Reading Replacements in a Nanobody Designed Against RatA

The target is the ribosome association toxin RatA from Chloroflexota, possibly a single domain of the full protein.

Target sequence: MYTLQYERVIQAPPDVVWAVISDVERYAEYAPNLSKAVKTSDSTTPTRTCWDTDGRSWNEACVMWEEGEGYAYLVDTTPGDYPYPVTQLKGTWTMQPRQDGVLVTMRFDMTFKYPVPIAWLLFRLGARGFYKTIAELMDNWEAEMLKRARLRRAA

Starting nanobody: QVQLQESGGGLVQPGGSLRLSCAASGLTDSIHIMSWYRQAPGKERELVATTLNSYSNQQYADSVKGRFTISRDNAKNTVSLQMNSLKPEDTAVYYCNLLAFRGGRTDTYWGQGTQVTVSS

Predicted starting complex, target first:
């Protein structure tokens, strides 16, 4: 099991932070690696489909939802045409109000389809690009959160 | 497009040495992880040794550490496995493997295998 984690303290009200991060259908507007994200089921296990900027797609299932606190999506890696070298990928997004702002955390847990020495090499090779992507996502989220907070104060 | 050609297998007495070689052709501009795997009769295929485009980041199975050495000649696109102090339990078909990593994706290529037999 390999993990990447990124976090940032955001200077915005907690309800504004939650409103932005919990809008999961607009996730692709913030994530630089995605072109589209569409909710595909509102059953007891909500799902969405994501497309990357190269037009490849995959399905994800919401496996945790705690209103105002966080959520998690599990990527469906079982289709034979799934393009990435992982057998499990779970994303978890959380927020925690603090004295110095709102701590937003993104955590990604993954396993690879290759033996441990090769899995370690693939993790090392991909982590920098993956980290850059989630930092840009956080920049875009923060910009929207700060914009909404300003507009609310001016109203 | 990528093709792998193994050579160097054979029959050897316990304590002997062999050197396997794998020549790769049709390589693209990507990161290449080159590895040796082996499969003994009735067992699953297992990783023996692996390396990147450079001689750093070499990794070995515990069972061969100190006895086997993986090396790579990037000018000839070859990877070699020097096998010393061979034991009967090293008897297997040895496979060259190339993993091409580009843009978060991997493509996997296998050689046809070469038999190594260590007589007991």
């Amino acid at each position: 099991m390999y993990t990447l984690q990124y976090e940032r303290v955001i200077q915005a009200p907690p309800d504004v932070v939650w409103a932005v991060i919990s809008d999961v259908e607009r996730y692709a507007e913030y994530a630089p690696n995605l072109s589209k994200a569409v909710k595909t089921s509102d059953s007891t296990t909500p799902t969405r489909t994501c497309w990357d900027t190269d037009g490849r797609s995959w399905n994800e299932a919401c496996v945790m939802w705690e209103e105002g606190e966080g959520y998690a999506y599990l990527v469906d890696t079982t289709p034979g045409d799934y393009p990435y070298p992982v057998t499990q990928l779970k994303g978890t997004w959380t927020m925690q109000p603090r004295q110095d702002g709102v701590l937003v955390t993104m955590r990604f847990d993954m396993t690879f389809k290759y033996p441990v020495p090769i899995a370690w090499l693939l993790f090392r090779l991909g982590a920098r690009g993956f980290y850059k992507t989630i930092a840009e996502l956080m920049d875009n989220w923060e910009a929207e959160m700060l914009k909404r907070a300003r507009l609310r104060r001016a109203a | 497009q990528v093709q792998l050609q193994e050579s160097g297998g054979g029959l050897v007495q316990p304590g002997g040495s062999l050197r396997l070689s794998c020549a790769a052709s049709g390589l693209t501009d990507s990161i290449h992880i080159m590895s040796w795997y082996r499969q003994a009769p009735g067992k699953e295929r297992e990783l023996v040794a692996t390396t990147l485009n450079s001689y750093s980041n070499q990794q070995y199975a515990d069972s061969v550490k100190g006895r086997f050495t993986i090396s790579r000649d990037n000018a000839k696109n070859t990877v070699s496995l020097q096998m010393n102090s061979l034991k009967p339990e090293d008897t297997a078909v040895y496979y060259c493997n190339l993993l091409a990593f580009r843009g978060g994706r991997t493509d996997t290529y296998w050689g046809q295998g070469t038999q190594v037999t260590v007589s007991s």

The site is a helical stretch of the target, from Pro117 to Arg128, together with loops bearing Pro83, Tyr84, Pro85, Tyr114 and Pro115 and a strand bearing Arg56. The nanobody meets it with its binding loops, CDR1, CDR2 and CDR3, and part of its framework. Residues are numbered sequentially along each chain, not by an antibody scheme.

Every structure and binding outcome here is computed, not measured. Each mutant is made from the best design so far, the incumbent, and compared with it.

Does the model predict gain, loss or no change from G104D? A large loss. The binder's Gly104, in CDR3, only grazes the target's Tyr84 and Pro85, yet with aspartate there no reliable complex emerges. Glycine allows tight turns and close approaches, and the loop may need one or the other.

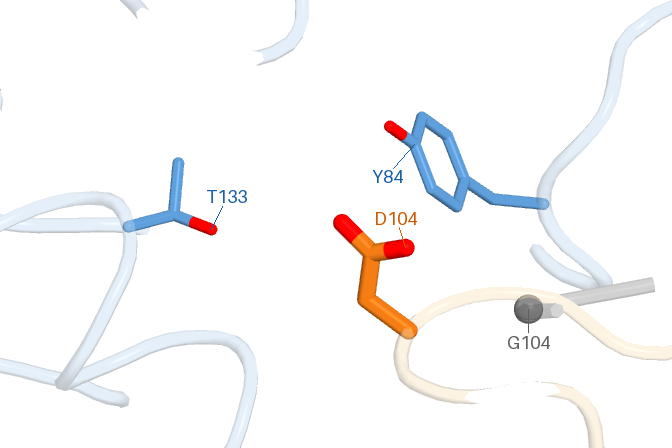
G104D is shown near the target's Tyr84 and Thr133, with the old side chain gray, the new one orange and target residues blue. Only one of the repeated predictions is pictured each time, with dashes for its possible hydrogen bonds; the text follows the consensus of the predictions, so the two can differ.

Is predicted binding worse or better with G104F+R105D? Much worse. In CDR3, the binder's Arg105 rests on the target's Tyr84 but lies near the like charge of Arg56. Aspartate might seem a natural remedy, yet the model cannot place this mutant with confidence. Losing Gly104 again could be enough to explain that, so Asp105 cannot be judged separately.

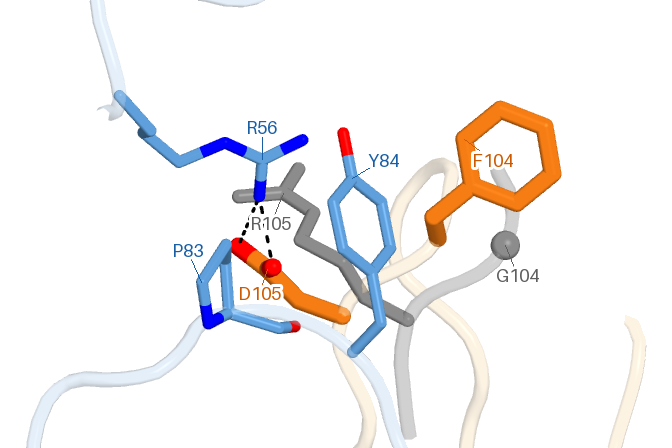
G104F+R105D is shown with the target's Arg56, Pro83 and Tyr84.

With G103R, is the binder expected to become less sticky toward the target? Yes, far less. The binder's Gly103, also in CDR3, just brushes the target's Tyr84, and the mutant has no dependable docked position. Added positive charge or lost flexibility could be responsible, but the contacts do not say.

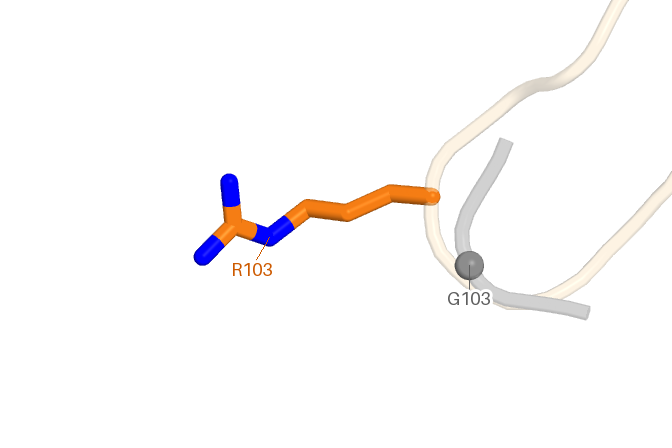
G103R is laid onto the earlier design's pose, with no target residue close enough to draw.

Does R105A make a better or a worse binder in the model? A better one. Alanine keeps the contact with the target's Tyr84, adds Pro83 and removes this position's likely repulsion with Arg56. The binder's Thr106 also gains a backbone-to-backbone hydrogen bond with Pro83, suggesting that a small, neutral side chain lets CDR3 settle closer. The binder's Arg102 now lies near Arg56, so some repulsion may remain. This mutant becomes the incumbent.

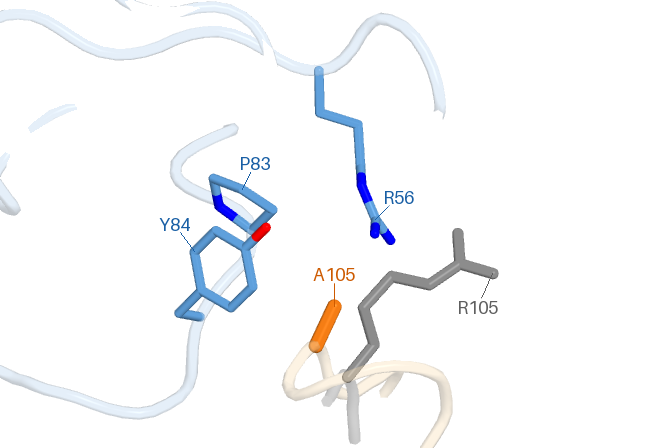
R105A is shown with the target's Arg56, Pro83 and Tyr84.

Is gain, loss or no change expected from F101G? A large loss. The binder's Phe101, in CDR3, lies against Leu122, Leu125 and Gly126 of the target helix. Glycine removes the whole ring, and no convincing complex remains, which suggests that covering this hydrophobic patch anchors the loop.

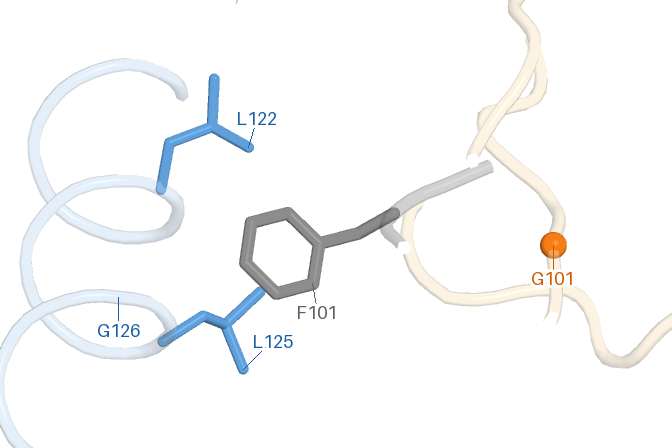
F101G is laid onto the earlier design's pose, by the target's Leu122, Leu125 and Gly126.

Is modelled binding worse or better with F101Y+G103W? Worse. The binder's Tyr101 still covers the target's Leu122 and Leu125 and adds a hydrogen bond to the backbone of Gly126, while Trp103 hardly reaches Tyr84. The contacts do not explain the decline or assign it to either replacement. Since the complex survives with tryptophan at 103, bulk alone is an unlikely explanation for G103R.

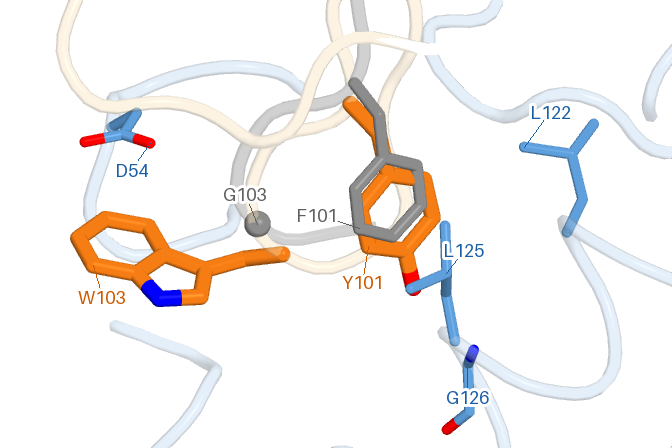
F101Y+G103W is shown with the target's Asp54, Leu122, Leu125 and Gly126.

Does S35T+A105S leave the binder less sticky in the prediction? Yes, much less. The binder's Ser35, in CDR1, lightly touches the target's Ile118, while Ala105 sits on Pro83 and Tyr84. Adding a methyl group to one and a hydroxyl to the other leaves the docking uncertain. Crowding at 35 or polarity at 105 could be the cause.

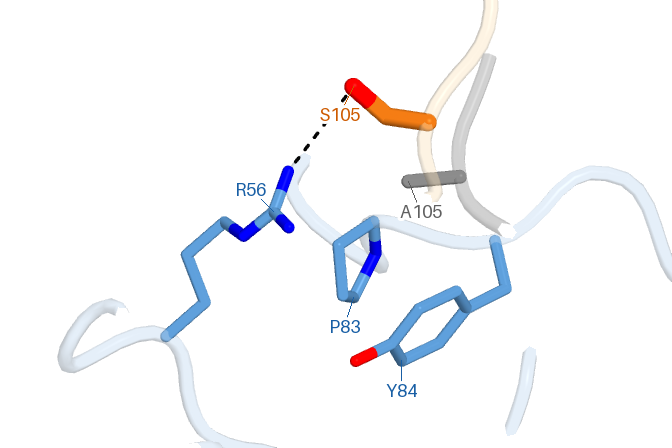
A105S is shown with the target's Arg56, Pro83 and Tyr84.

Would N57L+G104A be expected to give a better or a worse binder? A far worse one. The binder's Asn57, in CDR2, touches the target's Leu121, a reasonable partner for leucine, but the model finds no trustworthy arrangement. Every mutant lacking Gly104 has fared this way, hinting that even alanine is too much there, though a contribution from Leu57 cannot be excluded.

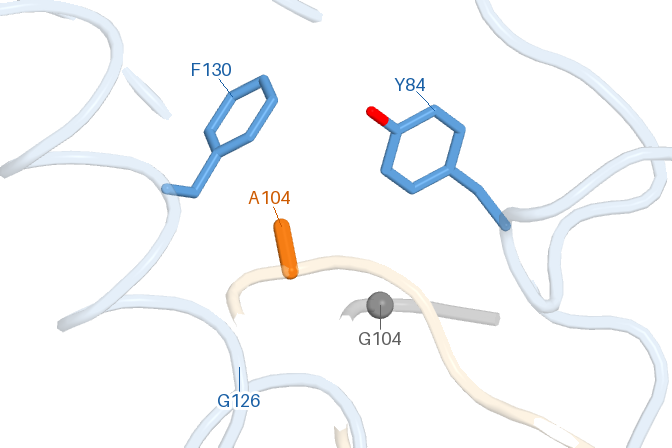
G104A is shown with the target's Tyr84, Gly126 and Phe130.

Gain, loss or no change in predicted binding from S35Y+F101K? A large loss. The binder gets a bulky ring at 35, beside the target's Ile118, and a charge at 101, where phenylalanine covered Leu122 and Leu125. Either could plausibly disrupt this nonpolar face, and the mutant yields no credible complex to tell them apart.

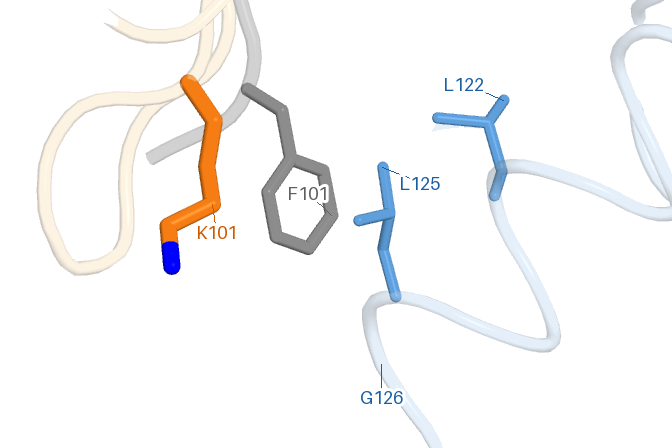
F101K is laid onto the earlier design's pose, by the target's Leu122, Leu125 and Gly126.

Is binding computed to be worse or better with T108L? Worse. The binder's Thr108, in CDR3, hydrogen-bonds to the target's Tyr114, whereas leucine only skims that residue. The whole binder also shifts, and its Leu52 loses contact with the target's Leu121. The cost may lie in this repositioning rather than simply in the missing bond. The incumbent still carries only R105A.

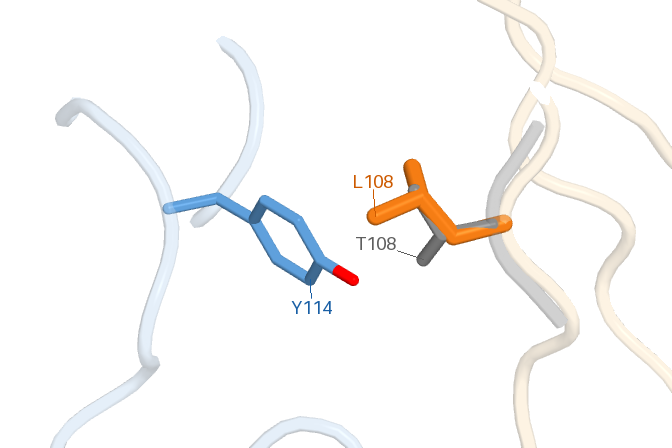
T108L is shown with the target's Tyr114.

With L52D+N57E, is the binder predicted to become less sticky? No, it becomes stickier in the model. Both CDR2 positions keep their contact with the target's Leu121, and Glu57 adds a salt bridge to Arg124. The binder's Tyr55 now lies against Arg124 and Leu125 and hydrogen-bonds to the backbone of Arg124. Acidic side chains seem to suit this arginine-bearing part of the helix, though neither replacement is tested alone. Both join R105A in the new incumbent.

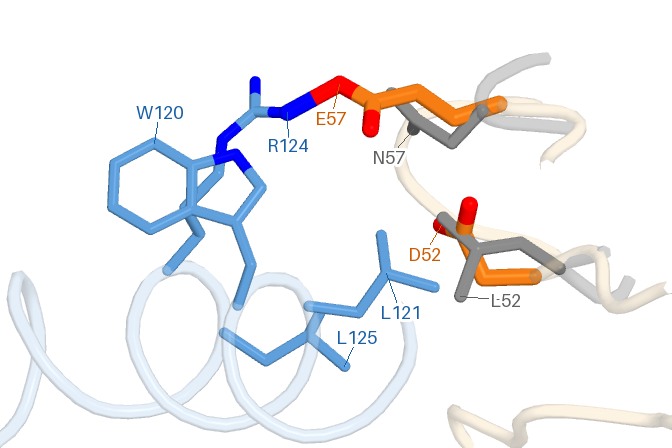
L52D+N57E is shown with the target's Trp120, Leu121, Arg124 and Leu125.

Does the model make I31W+R102D a better or a worse binder? A much worse one. The binder's Ile31, in CDR1, contacts the target's Leu125, and its Arg102, in CDR3, is near the target's Arg56. Reversing that charge looks sensible, but the mutant cannot be docked with any certainty. Tryptophan may be too large, or aspartate may be unwelcome near the target's Asp54.

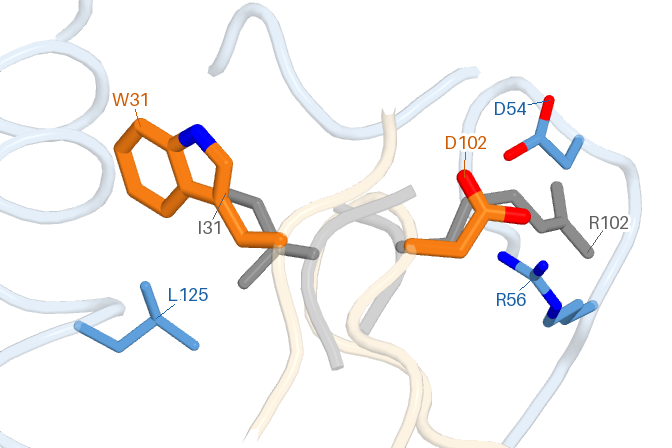
I31W+R102D is shown with the target's Asp54, Arg56 and Leu125.

Does Q58T+T108P bring a predicted gain, loss or no change? A gain. Position 58, in the binder's CDR2, has no lasting target contact before or after. Pro108 gives up the hydrogen bond to the target's Tyr114 and only grazes it, and the binder's Glu57 loses its contact with Leu121. These contacts do not explain the improvement. Proline may stiffen CDR3 helpfully, but Thr58 could also contribute. The hydrogen bond appears dispensable, and both replacements enter the incumbent.

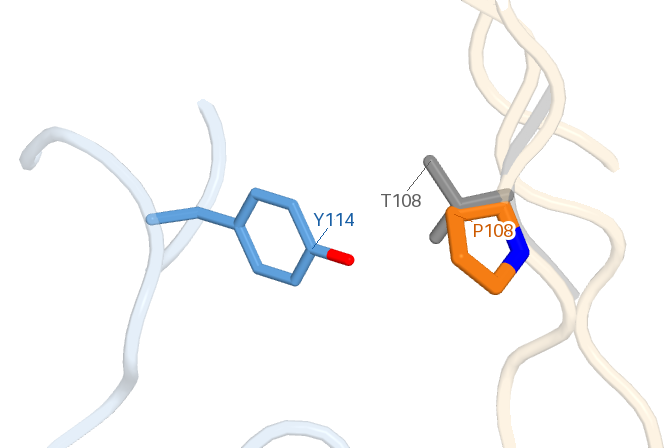
T108P is shown with the target's Tyr114.

Is expected binding worse or better with T106I? Worse. Isoleucine at this CDR3 position keeps the backbone hydrogen bond to the target's Pro83 and the contact with Pro85, and it also reaches Leu122. The contacts therefore give no clear reason for the decline, although threonine's smaller size or its hydroxyl may fit better.

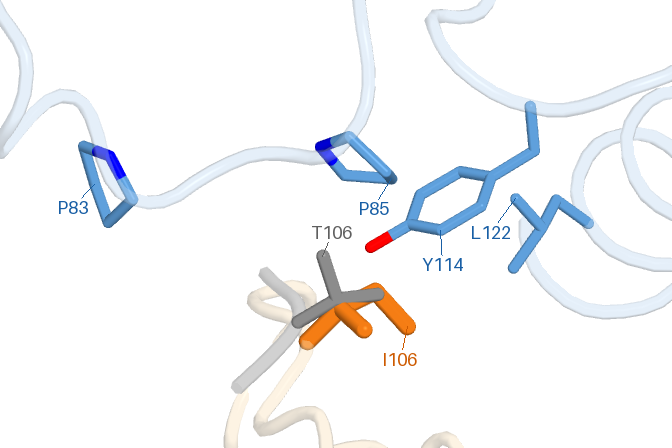
T106I is shown with the target's Pro83, Pro85, Tyr114 and Leu122.

Does the modelled binder become less sticky with L99F+F101I? Yes, far less. In CDR3, Phe99 still meets the target's Tyr114, and Ile101 still meets Leu122 and Leu125. Elsewhere, the binder's Thr50 gains Leu121 and its Asp52 gains Leu125, while framework Leu47 loses Pro115. The partners at the replaced positions are unchanged, so shape may matter more than hydrophobicity alone, though neither replacement can be singled out.

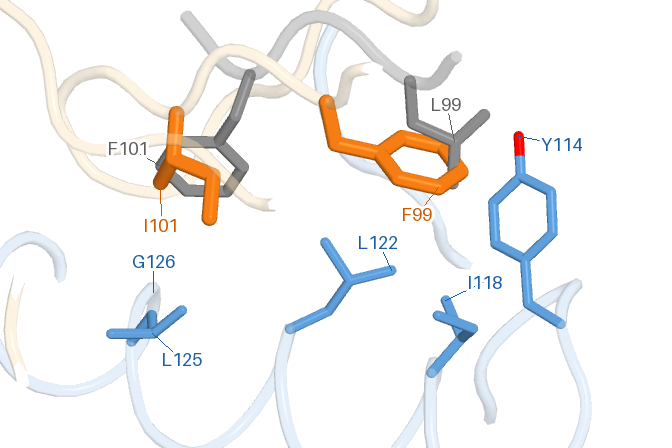
L99F+F101I is shown with the target's Tyr114, Ile118, Leu122, Leu125 and Gly126.

Is Y55D predicted to make a better or a worse binder? A worse one. The binder's Tyr55, in CDR2, spreads across the target's Leu121, Arg124, Leu125 and Arg128 and hydrogen-bonds to the Arg124 backbone. Aspartate forms salt bridges with both arginines but gives up the leucines and that backbone bond. Nearby, the binder's Thr50 picks up Leu121, Asp52 trades Leu121 for Leu125, and Glu57 reaches Trp120. The ring's broad coverage seems worth more than the added charge pairing.

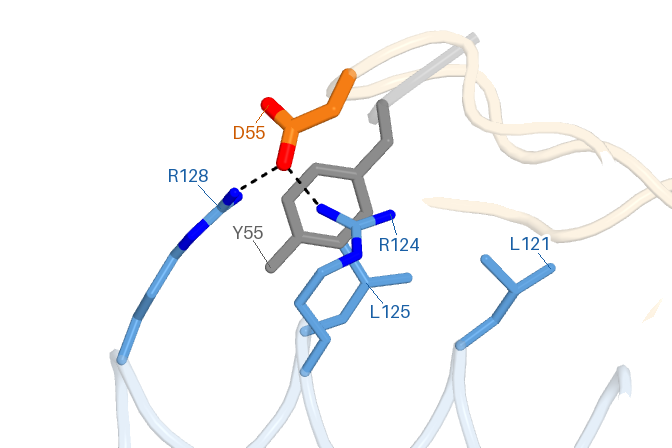
Y55D is shown with the target's Leu121, Arg124, Leu125 and Arg128.

The best design overall carries L52D+N57E+Q58T+R105A+T108P. Its predicted binding is far better than the starting nanobody's, although the modelled interface is only moderately confident.

Final nanobody: QVQLQESGGGLVQPGGSLRLSCAASGLTDSIHIMSWYRQAPGKERELVATTDNSYSETQYADSVKGRFTISRDNAKNTVSLQMNSLKPEDTAVYYCNLLAFRGGATDPYWGQGTQVTVSS

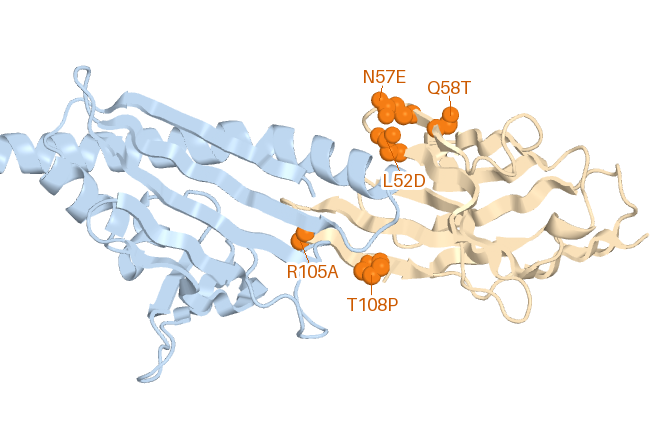
The whole final complex is shown with the target pale blue, the binder pale orange and the side chains that differ from the start as orange spheres.

Against this target, the predictions favor well-fitted nonpolar cover for the helix. The binder's Phe101 lies on Leu122 and Leu125, supported by Ile31 and Ile33, while Leu47, Thr50 and Gln59 cover the region around Pro117 and Ile118, and Leu99 meets Tyr114. Toward the target's Arg124 and Arg128, they favor an aromatic Tyr55 flanked by the acidic pair Asp52 and Glu57, with Ser54 hydrogen-bonding to Arg128. Along the target's Pro83 to Pro85 loop, they favor compact binder residues: glycines at 103 and 104, alanine at 105 and threonine at 106. Proline at 108 is favored in company with Thr58.

The predictions argue against replacing those glycines, removing the ring at 101 or 55, keeping arginine at 105 beside the target's Arg56, and putting isoleucine at 106 or leucine at 108. Larger residues at binder positions 31, 35 and 99 also warrant caution, though they appear only in combination. An added salt bridge or hydrophobic contact does not by itself guarantee better predicted binding.